Student: The target is a histidine phosphatase family protein, with this sequence: MRLMLIRHGQTPANVAGSLDTFLPGPGLTELGTRQAEALIGELAGENVQAVFASEATRAQLTAAPIAAARALGVEVLPGVFEVQAGALERRTDKTSVLAYLDVLRQWRDGDLDAATPGGEDGHQMMTRVDAAVREICARGLECAVLVSHGALIRTWAGWRCPQVDQLGATPLENTGIVILDGDQSTGWRLVSWSDHPAGGLEDDQPETPEADPTGAG

The starting minibinder is: LKVTDEELRLIIVALALMGGLENEAFLKKNEDVDRDKGRKLVHKFFTEEEIKESAKFYKKKYD

Modelled complex:
């Protein structure tokens, strides 16, 4: 099958550089809403048969324009919410951002026992995402969209797709798109990694390079 | 802070050592890390106030 992994559109927490991982979370900024709408054009060449989104409000709002343009509903899929920050939730300071990024680095380096205080480890994260992807694969679809989160997409795809692992710490901007072909049993092949926002809708007033920790590479 | 995984590890180890970490398991696990390069990266990206705060945090985390 073709699985199209999309990071949700910009939120106020992304603008603030906040570690915002709890459910349901914020909605989209005005720019984030425009990014979500621009996905209609970005996906025009794809035969999307289903649109899934995480339990997060921001993911469902990002999925809505794509689904509506195709006379589809948004299917909320459990287990594909963002990598949990635990006790670092809502932090913006450089120390907390580093600690979150270092957990992701440790997972990529093979240490799946790493976690933020009160957060999940790599085993827990991979288990919930693998179960969700298994549910998608069981539908017998040729092409599906999953709107999810930056740290989740980069980490899970890095573990399950060797070509993504070879890319290293590749950033994924809001509405960035990762296309994988395959399934859970035969493995995944990277078709493309589009790291820029849909429609070229960049934030023209970014705070700092680490302002978007869940999208950081 | 846009850094590679290698640079991130160098920064974290340097901050823990600046905080006075003495945990033998951590030191052995990270004995291959270039401490001088790590200190240079920390001073490149962090203010003195951020170093003080982060060093305290990483000492506590790994001690």
């Amino acid at each position: 099958m073709r699985l199209m992994l999309i990071r949700h559109g910009q939120t106020p927490a992304n603008v603030a550089g906040s570690l915002d991982t709890f459910l349901p979370g914020p909605g989209l900024t005005e720019l984030g809403t425009r990014q979500a709408e621009a996905l209609i054009g970005e996906l025009a060449g794809e035969n999307v048969q289903a649109v899934f989104a995480s339990e997060a409000t921001r993911a469902q709002l990002t999925a809505a324009p794509i689904a509506a343009a195709r006379a589809l509903g948004v299917e909320v899929l459990p287990g594909v919410f963002e990598v949990q920050a635990g006790a670092l939730e809502r932090r913006t300071d450089k120390t907390s951002v580093l600690a979150y990024l270092d957990v992701l680095r440790q997972w990529r380096d093979g240490d799946l026992d790493a976690a933020t205080p009160g957060g999940e480890d790599g085993h827990q994260m991979m288990t919930r995402v693998d179960a969700a992807v298994r549910e998608i694969c069981a539908r017998g679809l040729e092409c599906a969209v999953l709107v999810s989160h930056g740290a989740l997409i980069r980490t899970w795809a890095g573990w399950r797709c060797p070509q993504v692992d070879q890319l290293g710490a590749t950033p994924l901007e809001n509405t960035g798109i990762v296309i994988l072909d395959g399934d859970q049993s035969t493995g995944w092949r990277l078709v493309s990694w589009s790291d820029h926002p849909a429609g070229g809708l960049e934030d023209d007033q970014p705070e700092t390079p680490e302002a978007d920790p869940t999208g950081a590479g | 802070l846009k850094v590679t995984d290698e640079e991130l590890r160098l920064i974290i180890v340097a901050l823990a050592l600046m905080g006075g970490l003495e945990n033998e398991a951590f030191l052995k696990k990270n004995e291959d890390v270039d401490r001088d390069k790590g200190r240079k990266l920390v001073h490149k990206f962090f203010t003195e106030e951020e170093i003080k705060e982060s060093a305290k945090f990483y000492k506590k985390k790994y001690d």

Tutor: Every structure here is predicted, and every change in binding comes from a computational assessment of those structures, not from measurement.

Student: What does F57Y do, in helix 4 of the binder?

Tutor: It ranks about level with the starting design, which remains our template. Phe57 rests against the target's Thr95 and Ala99, and tyrosine does the same, so the shared ring seems sufficient. Elsewhere, binder Leu8 loses contact with target Asp102 at no evident cost.

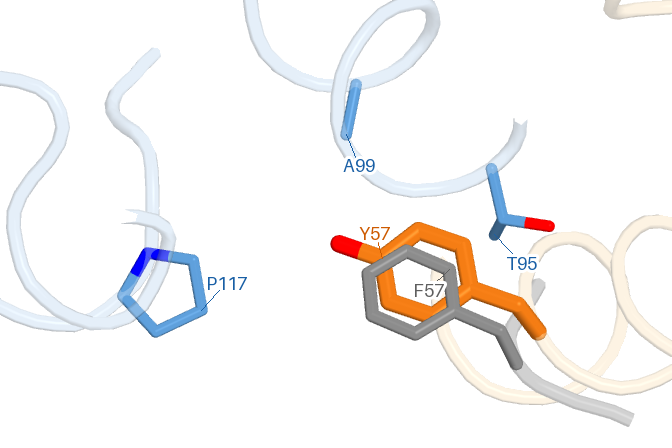
F57Y, with the old side chain in gray, the new one in orange, and target residues Thr95, Ala99 and Pro117 in blue. The close-ups each come from a single predicted structure, whose polar contacts are dashed; only those that persist from model to model count as bonds in the text.

Student: And L1M, in the binder's N-terminal loop?

Tutor: The prediction hardly moves. Leu1 touches the target's Leu98 and Glu210, and its backbone hydrogen-bonds to Glu210. Methionine only grazes target Thr208, and binder Ser54 loses its packing against target Thr95. The terminal contacts appear dispensable.

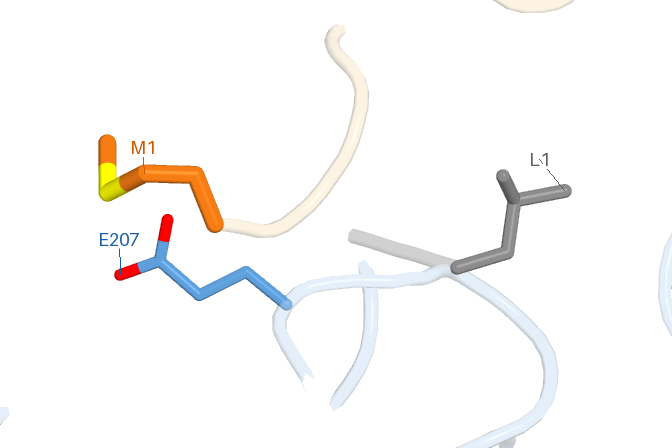
L1M near target Glu207, with the old binder superimposed on the new pose.

Student: How does S54Y in helix 4 fare?

Tutor: It ranks far worse. Ser54 sits against the target's Thr95 and hydrogen-bonds to it, whereas the tyrosine mutant cannot be placed reliably on the target. There are no new contacts to interpret, but a bulky ring probably does not fit where serine does.

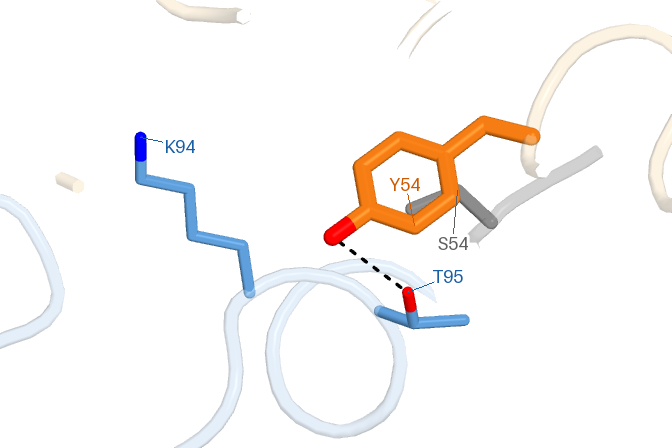
S54Y beside target Lys94 and Thr95.

Student: What about D5E, in helix 1?

Tutor: It comes out roughly even, so the template stays. Asp5 lies against target Arg105 and forms a salt bridge with Arg108. The longer glutamate keeps both and adds packing with the target's Arg108 and Ala169, while binder Tyr62 gains a hydrogen bond to target Gln106. Either acid seems to suit this positive patch, and the extra contacts bring no clear advantage.

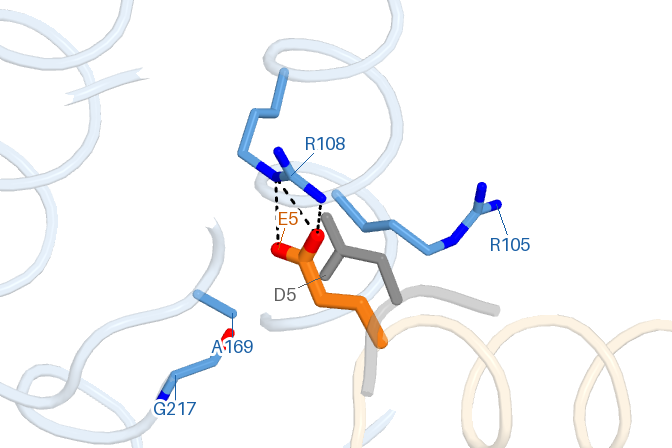
D5E among target Arg105, Arg108, Ala169 and Gly217.

Student: What happens with F45Q, in helix 3?

Tutor: The calculation has no real preference. Phe45 hydrogen-bonds to target Lys94 through its backbone, and glutamine preserves that bond. A main-chain contact needs no particular side chain, which may be why the ring can go.

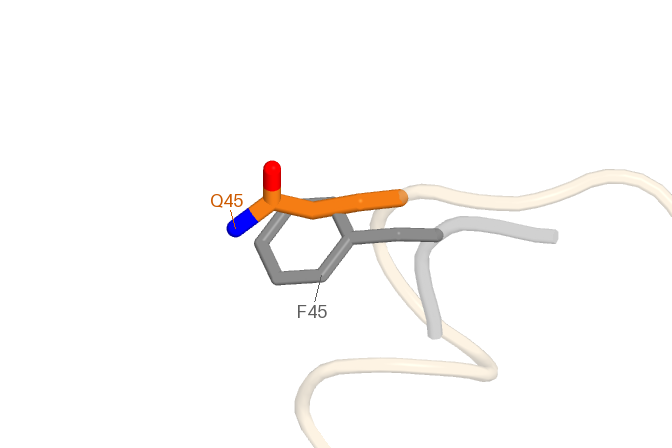
F45Q, with no target residue near enough to draw.

Student: And S54K, back in helix 4?

Tutor: The modelled interaction gets weaker. Like serine, lysine touches target Thr95 and hydrogen-bonds to it, but other contacts shift. The binder's Asp5, Leu8 and Phe46 lose their packing with the target's Arg105, Asp102 and Leu98, respectively, and Asp5 picks up target Arg154 and Gly217. Together with the tyrosine result, this suggests that a large residue here disturbs how the binder sits.

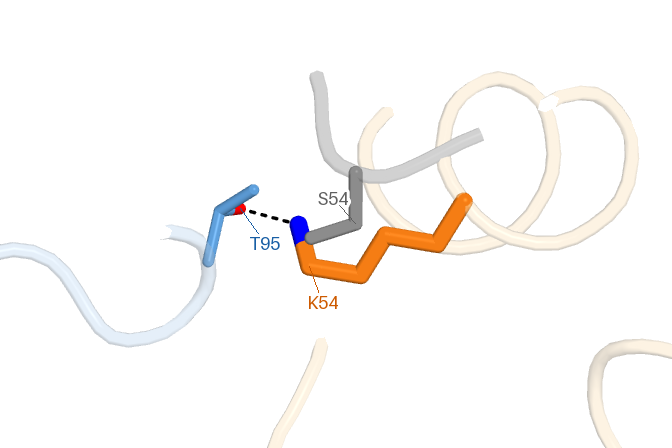
S54K next to target Thr95.

Student: How does F45Y compare with the template?

Tutor: The two are about equal by the score. The backbone bond to target Lys94 survives again, although binder Leu1 slips off target Leu98 and binder Leu8 off target Asp102. Phenylalanine, glutamine and tyrosine all seem acceptable here.

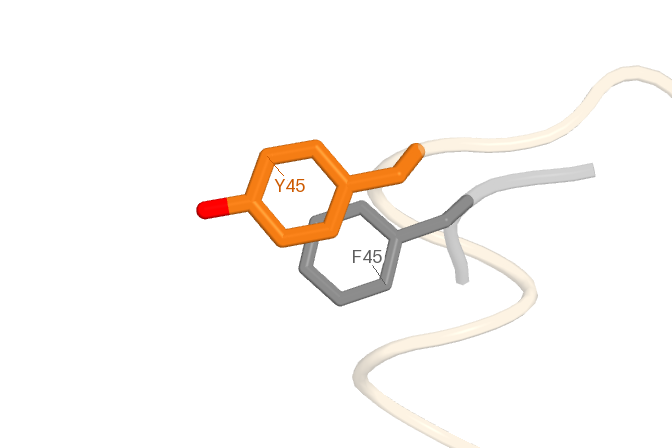
F45Y, with no target residue within drawing distance.

Student: What does a positive side chain at the N-terminus do, with L1R?

Tutor: The ranking is essentially unchanged. Arginine gives up leucine's contacts with target Leu98 and Glu210 and only brushes Glu207. Meanwhile the binder's Lys2 and Val3 meet the target's Pro171 and Pro209, respectively, and binder Tyr62 hydrogen-bonds to target Gln106. This end of the chain seems able to settle in several comparable ways.

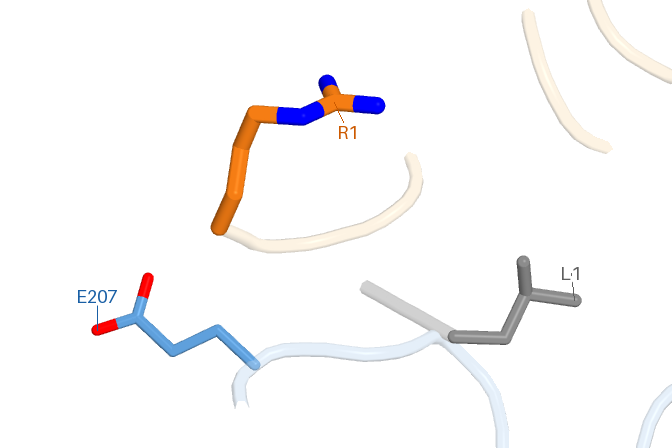
L1R near target Glu207, with the old binder overlaid on the new pose.

Student: And R9I, in helix 1?

Tutor: It comes out neither ahead nor behind. Arg9 leans on target Arg105, putting like charges close together. Isoleucine keeps the contact without the charge, which might be expected to help, and the contacts do not explain why it doesn't. The template keeps Arg9.

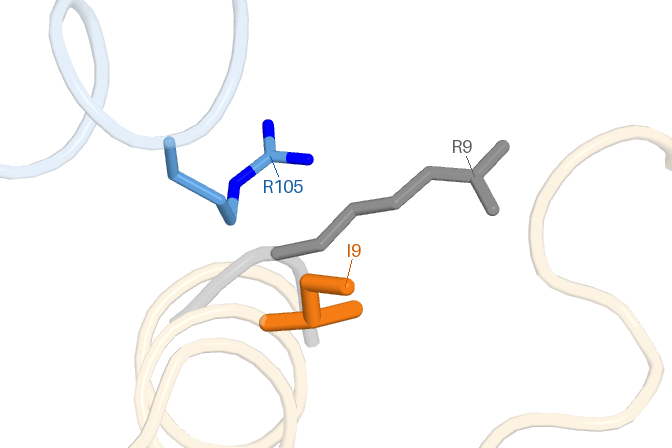
R9I alongside target Arg105.

Student: What is the result for K2N, in the N-terminal loop?

Tutor: The modelled interaction stays much as it is. Lys2 has no consistent partner on the target, and asparagine only skims target Gly217, so there is apparently little to lose or gain.

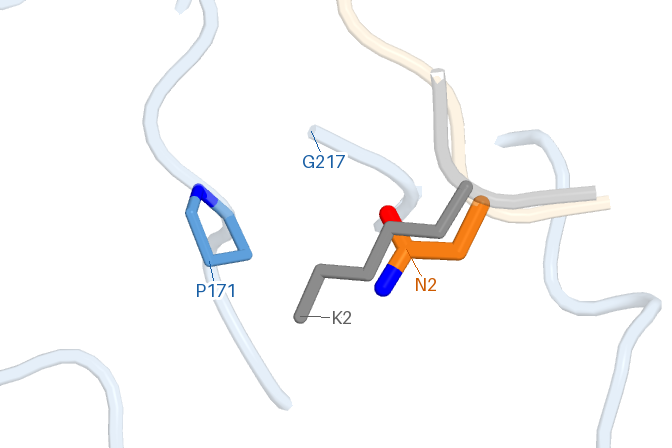
K2N with target Pro171 and Gly217.

Student: How about I12R, in helix 1?

Tutor: It is heavily disfavored by the calculation. Ile12 nestles against the target's Leu98 and Asp102, but with arginine no dependable bound arrangement emerges. One might imagine a salt bridge to Asp102; more likely, a long charged side chain is hard to accommodate beside the nonpolar Leu98.

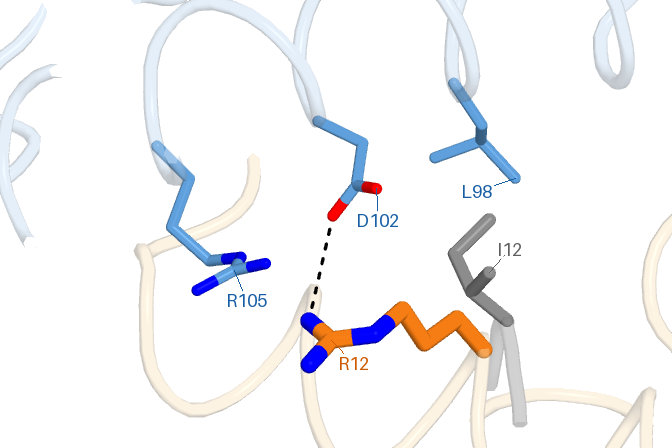
I12R facing target Leu98, Asp102 and Arg105.

Student: What does L1F give?

Tutor: It ranks about the same as the template. Phenylalanine lies against target Leu98 and Glu210 as leucine does, though without the backbone hydrogen bond. With methionine and arginine also making little difference, binder position 1 looks permissive.

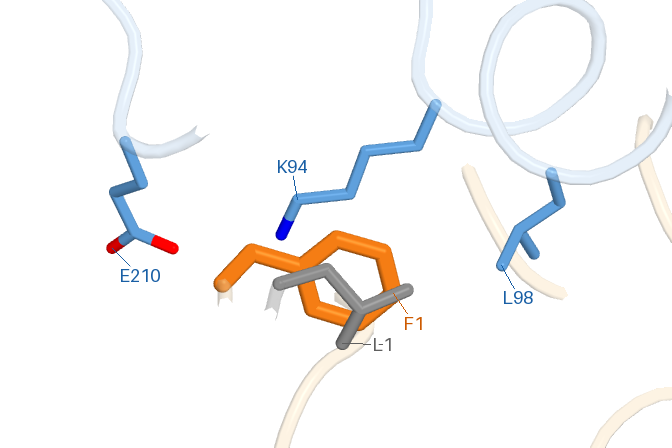
L1F near target Lys94, Leu98 and Glu210.

Student: And L15K, further along helix 1?

Tutor: This mutant comes out far behind. Leu15 makes only glancing contact with target Leu98, yet the lysine version has no trustworthy placement on the target. Direct contacts do not account for so large an effect. Perhaps leucine supports the binder's own core, or lysine would bury a charge near Leu98.

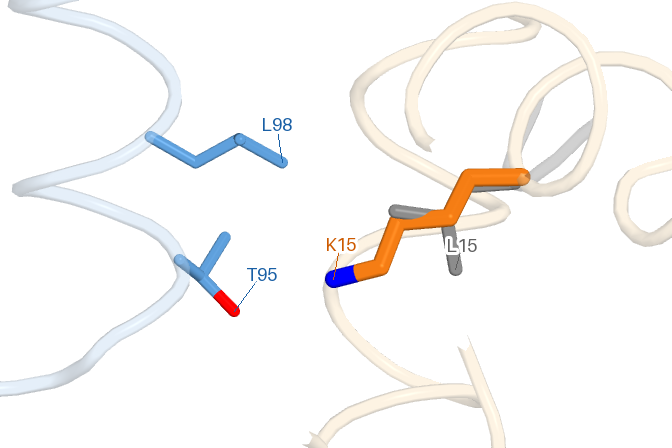
L15K with target Thr95 and Leu98.

Student: What about F46E, in the loop between helices 3 and 4?

Tutor: It is inferior by the score. The Phe46 ring lies against the target's Lys94 and Leu98, while glutamate scarcely reaches those residues or Thr95. Although an acid near a lysine sounds attractive, no salt bridge appears, and the lost nonpolar packing probably matters more. A new hydrogen bond from binder Tyr62 to target Gln106 does not make up the difference.

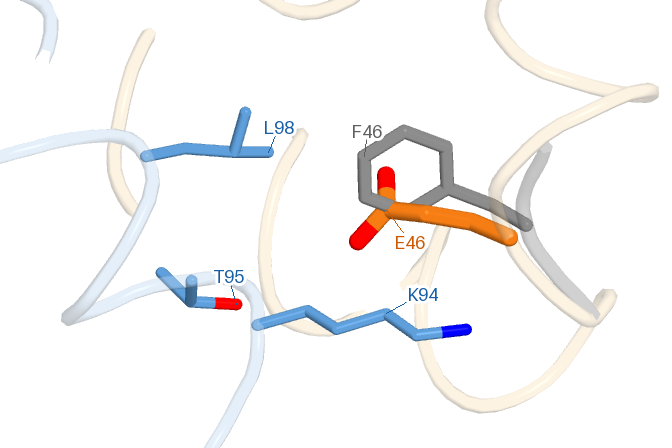
F46E beside target Lys94, Thr95 and Leu98.

Student: How does E50N in helix 4 turn out?

Tutor: The modelled interaction gets much weaker. Glu50 lies along target Lys94 and forms a salt bridge with it, and with asparagine the prediction finds no convincing complex. Asparagine is both shorter and neutral, so the loss could reflect reach, charge or both.

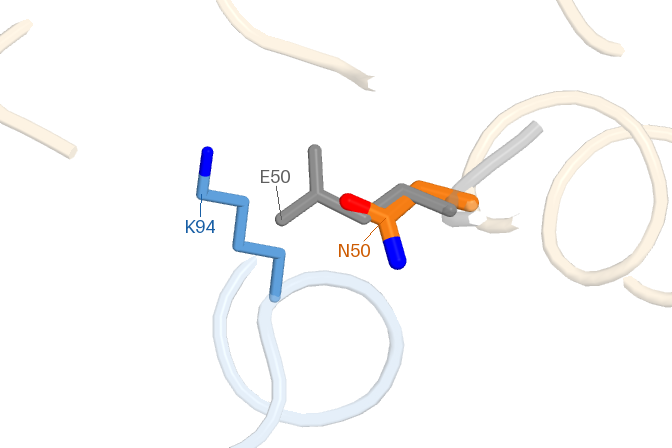
E50N next to target Lys94.

Student: What does L8T do, in helix 1?

Tutor: It ranks better and becomes the template. Leu8 contacts the target's Leu101, Asp102 and Arg105; threonine keeps the latter two and meets Leu98 in place of Leu101. Binder Leu1 also gains target Val97, while binder Phe46 loses target Leu98. A smaller, partly polar side chain may sit more comfortably where nonpolar and charged target residues meet, though it shows no hydrogen bond to the target.

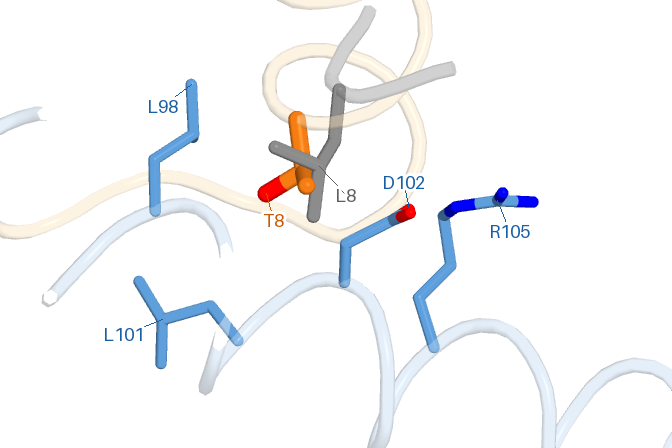
L8T among target Leu98, Leu101, Asp102 and Arg105.

Student: And I12V, on the L8T template?

Tutor: The calculation favors it, so L8T/I12V is carried forward. Valine retains isoleucine's contacts with target Leu98 and Asp102. Binder Lys29 regains the salt bridge to target Asp111 seen in the starting design, and binder Tyr62 hydrogen-bonds to target Gln106. Valine is still nonpolar and branched but a carbon smaller, which may let the binder seat better. The poor result with arginine fits that reading.

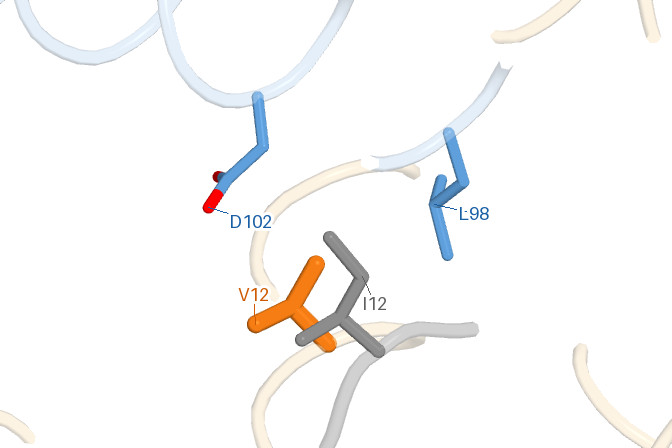
I12V against target Leu98 and Asp102.

Student: What about I11M, its neighbor in helix 1?

Tutor: It comes out ahead of L8T/I12V and joins the template. Both isoleucine and methionine touch target Leu98. With methionine, binder Phe46 returns to Leu98, and binder Glu53 is no longer close to the like-charged target Asp93. The flexible, unbranched side chain may adapt better around Leu98, but its own packing cannot be separated from those accompanying shifts.

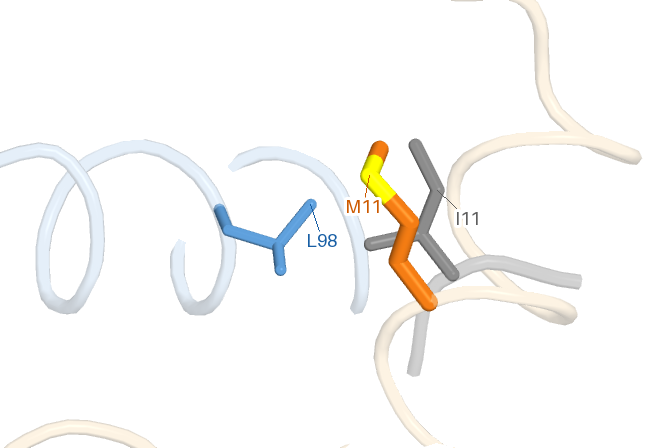
I11M beside target Leu98.

Student: Which design ranks best overall?

Tutor: L8T/I12V/I11M, which ranks far better than the starting design and has a confidently predicted interface. Its sequence is: LKVTDEETRLMVVALALMGGLENEAFLKKNEDVDRDKGRKLVHKFFTEEEIKESAKFYKKKYD

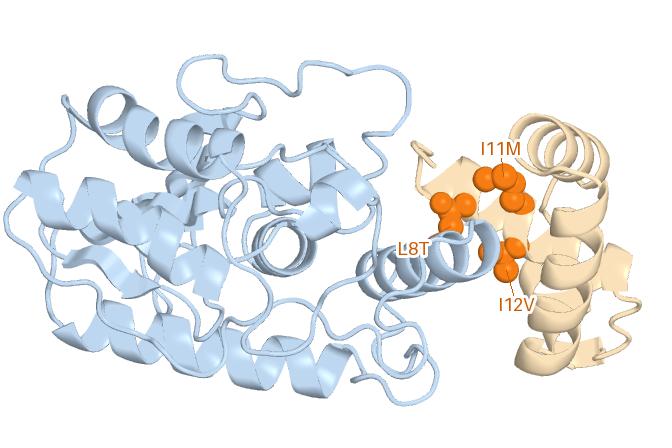
The whole final complex, with the target in pale blue, the binder in pale orange and the L8T/I12V/I11M side chains as orange spheres.

Student: So what does this target want from a binder?

Tutor: The predictions favor a close fit along the target's helical stretch from Lys94 to Arg108, with nonpolar side chains around Leu98 and an acid at each end. On the binder's helix 1, that means a small threonine at position 8, a flexible methionine at 11 and a compact valine at 12. The binder's aromatic Phe46 and Tyr58 complete the packing around Leu98.

For the acids, binder Glu50 pairs with target Lys94, and either aspartate or glutamate at binder position 5 pairs with target Arg108. Against target Thr95, the calculation prefers a small hydrogen-bonding serine at binder position 54 and accepts phenylalanine or tyrosine at 57. The final model also links binder Lys29 to target Asp111 and binder Tyr62 to target Asp102 and Gln106, though no mutant tests those two binder residues or Tyr58.

The predictions disfavor bulky residues at binder position 54, the charged replacements tried at 12, 15 and 46, and a short neutral residue in place of Glu50. Leu15 is worth keeping even though it hardly meets the target. The mutations tried at binder positions 1, 2, 9 and 45 make little predicted difference, so those sites appear to leave the most freedom.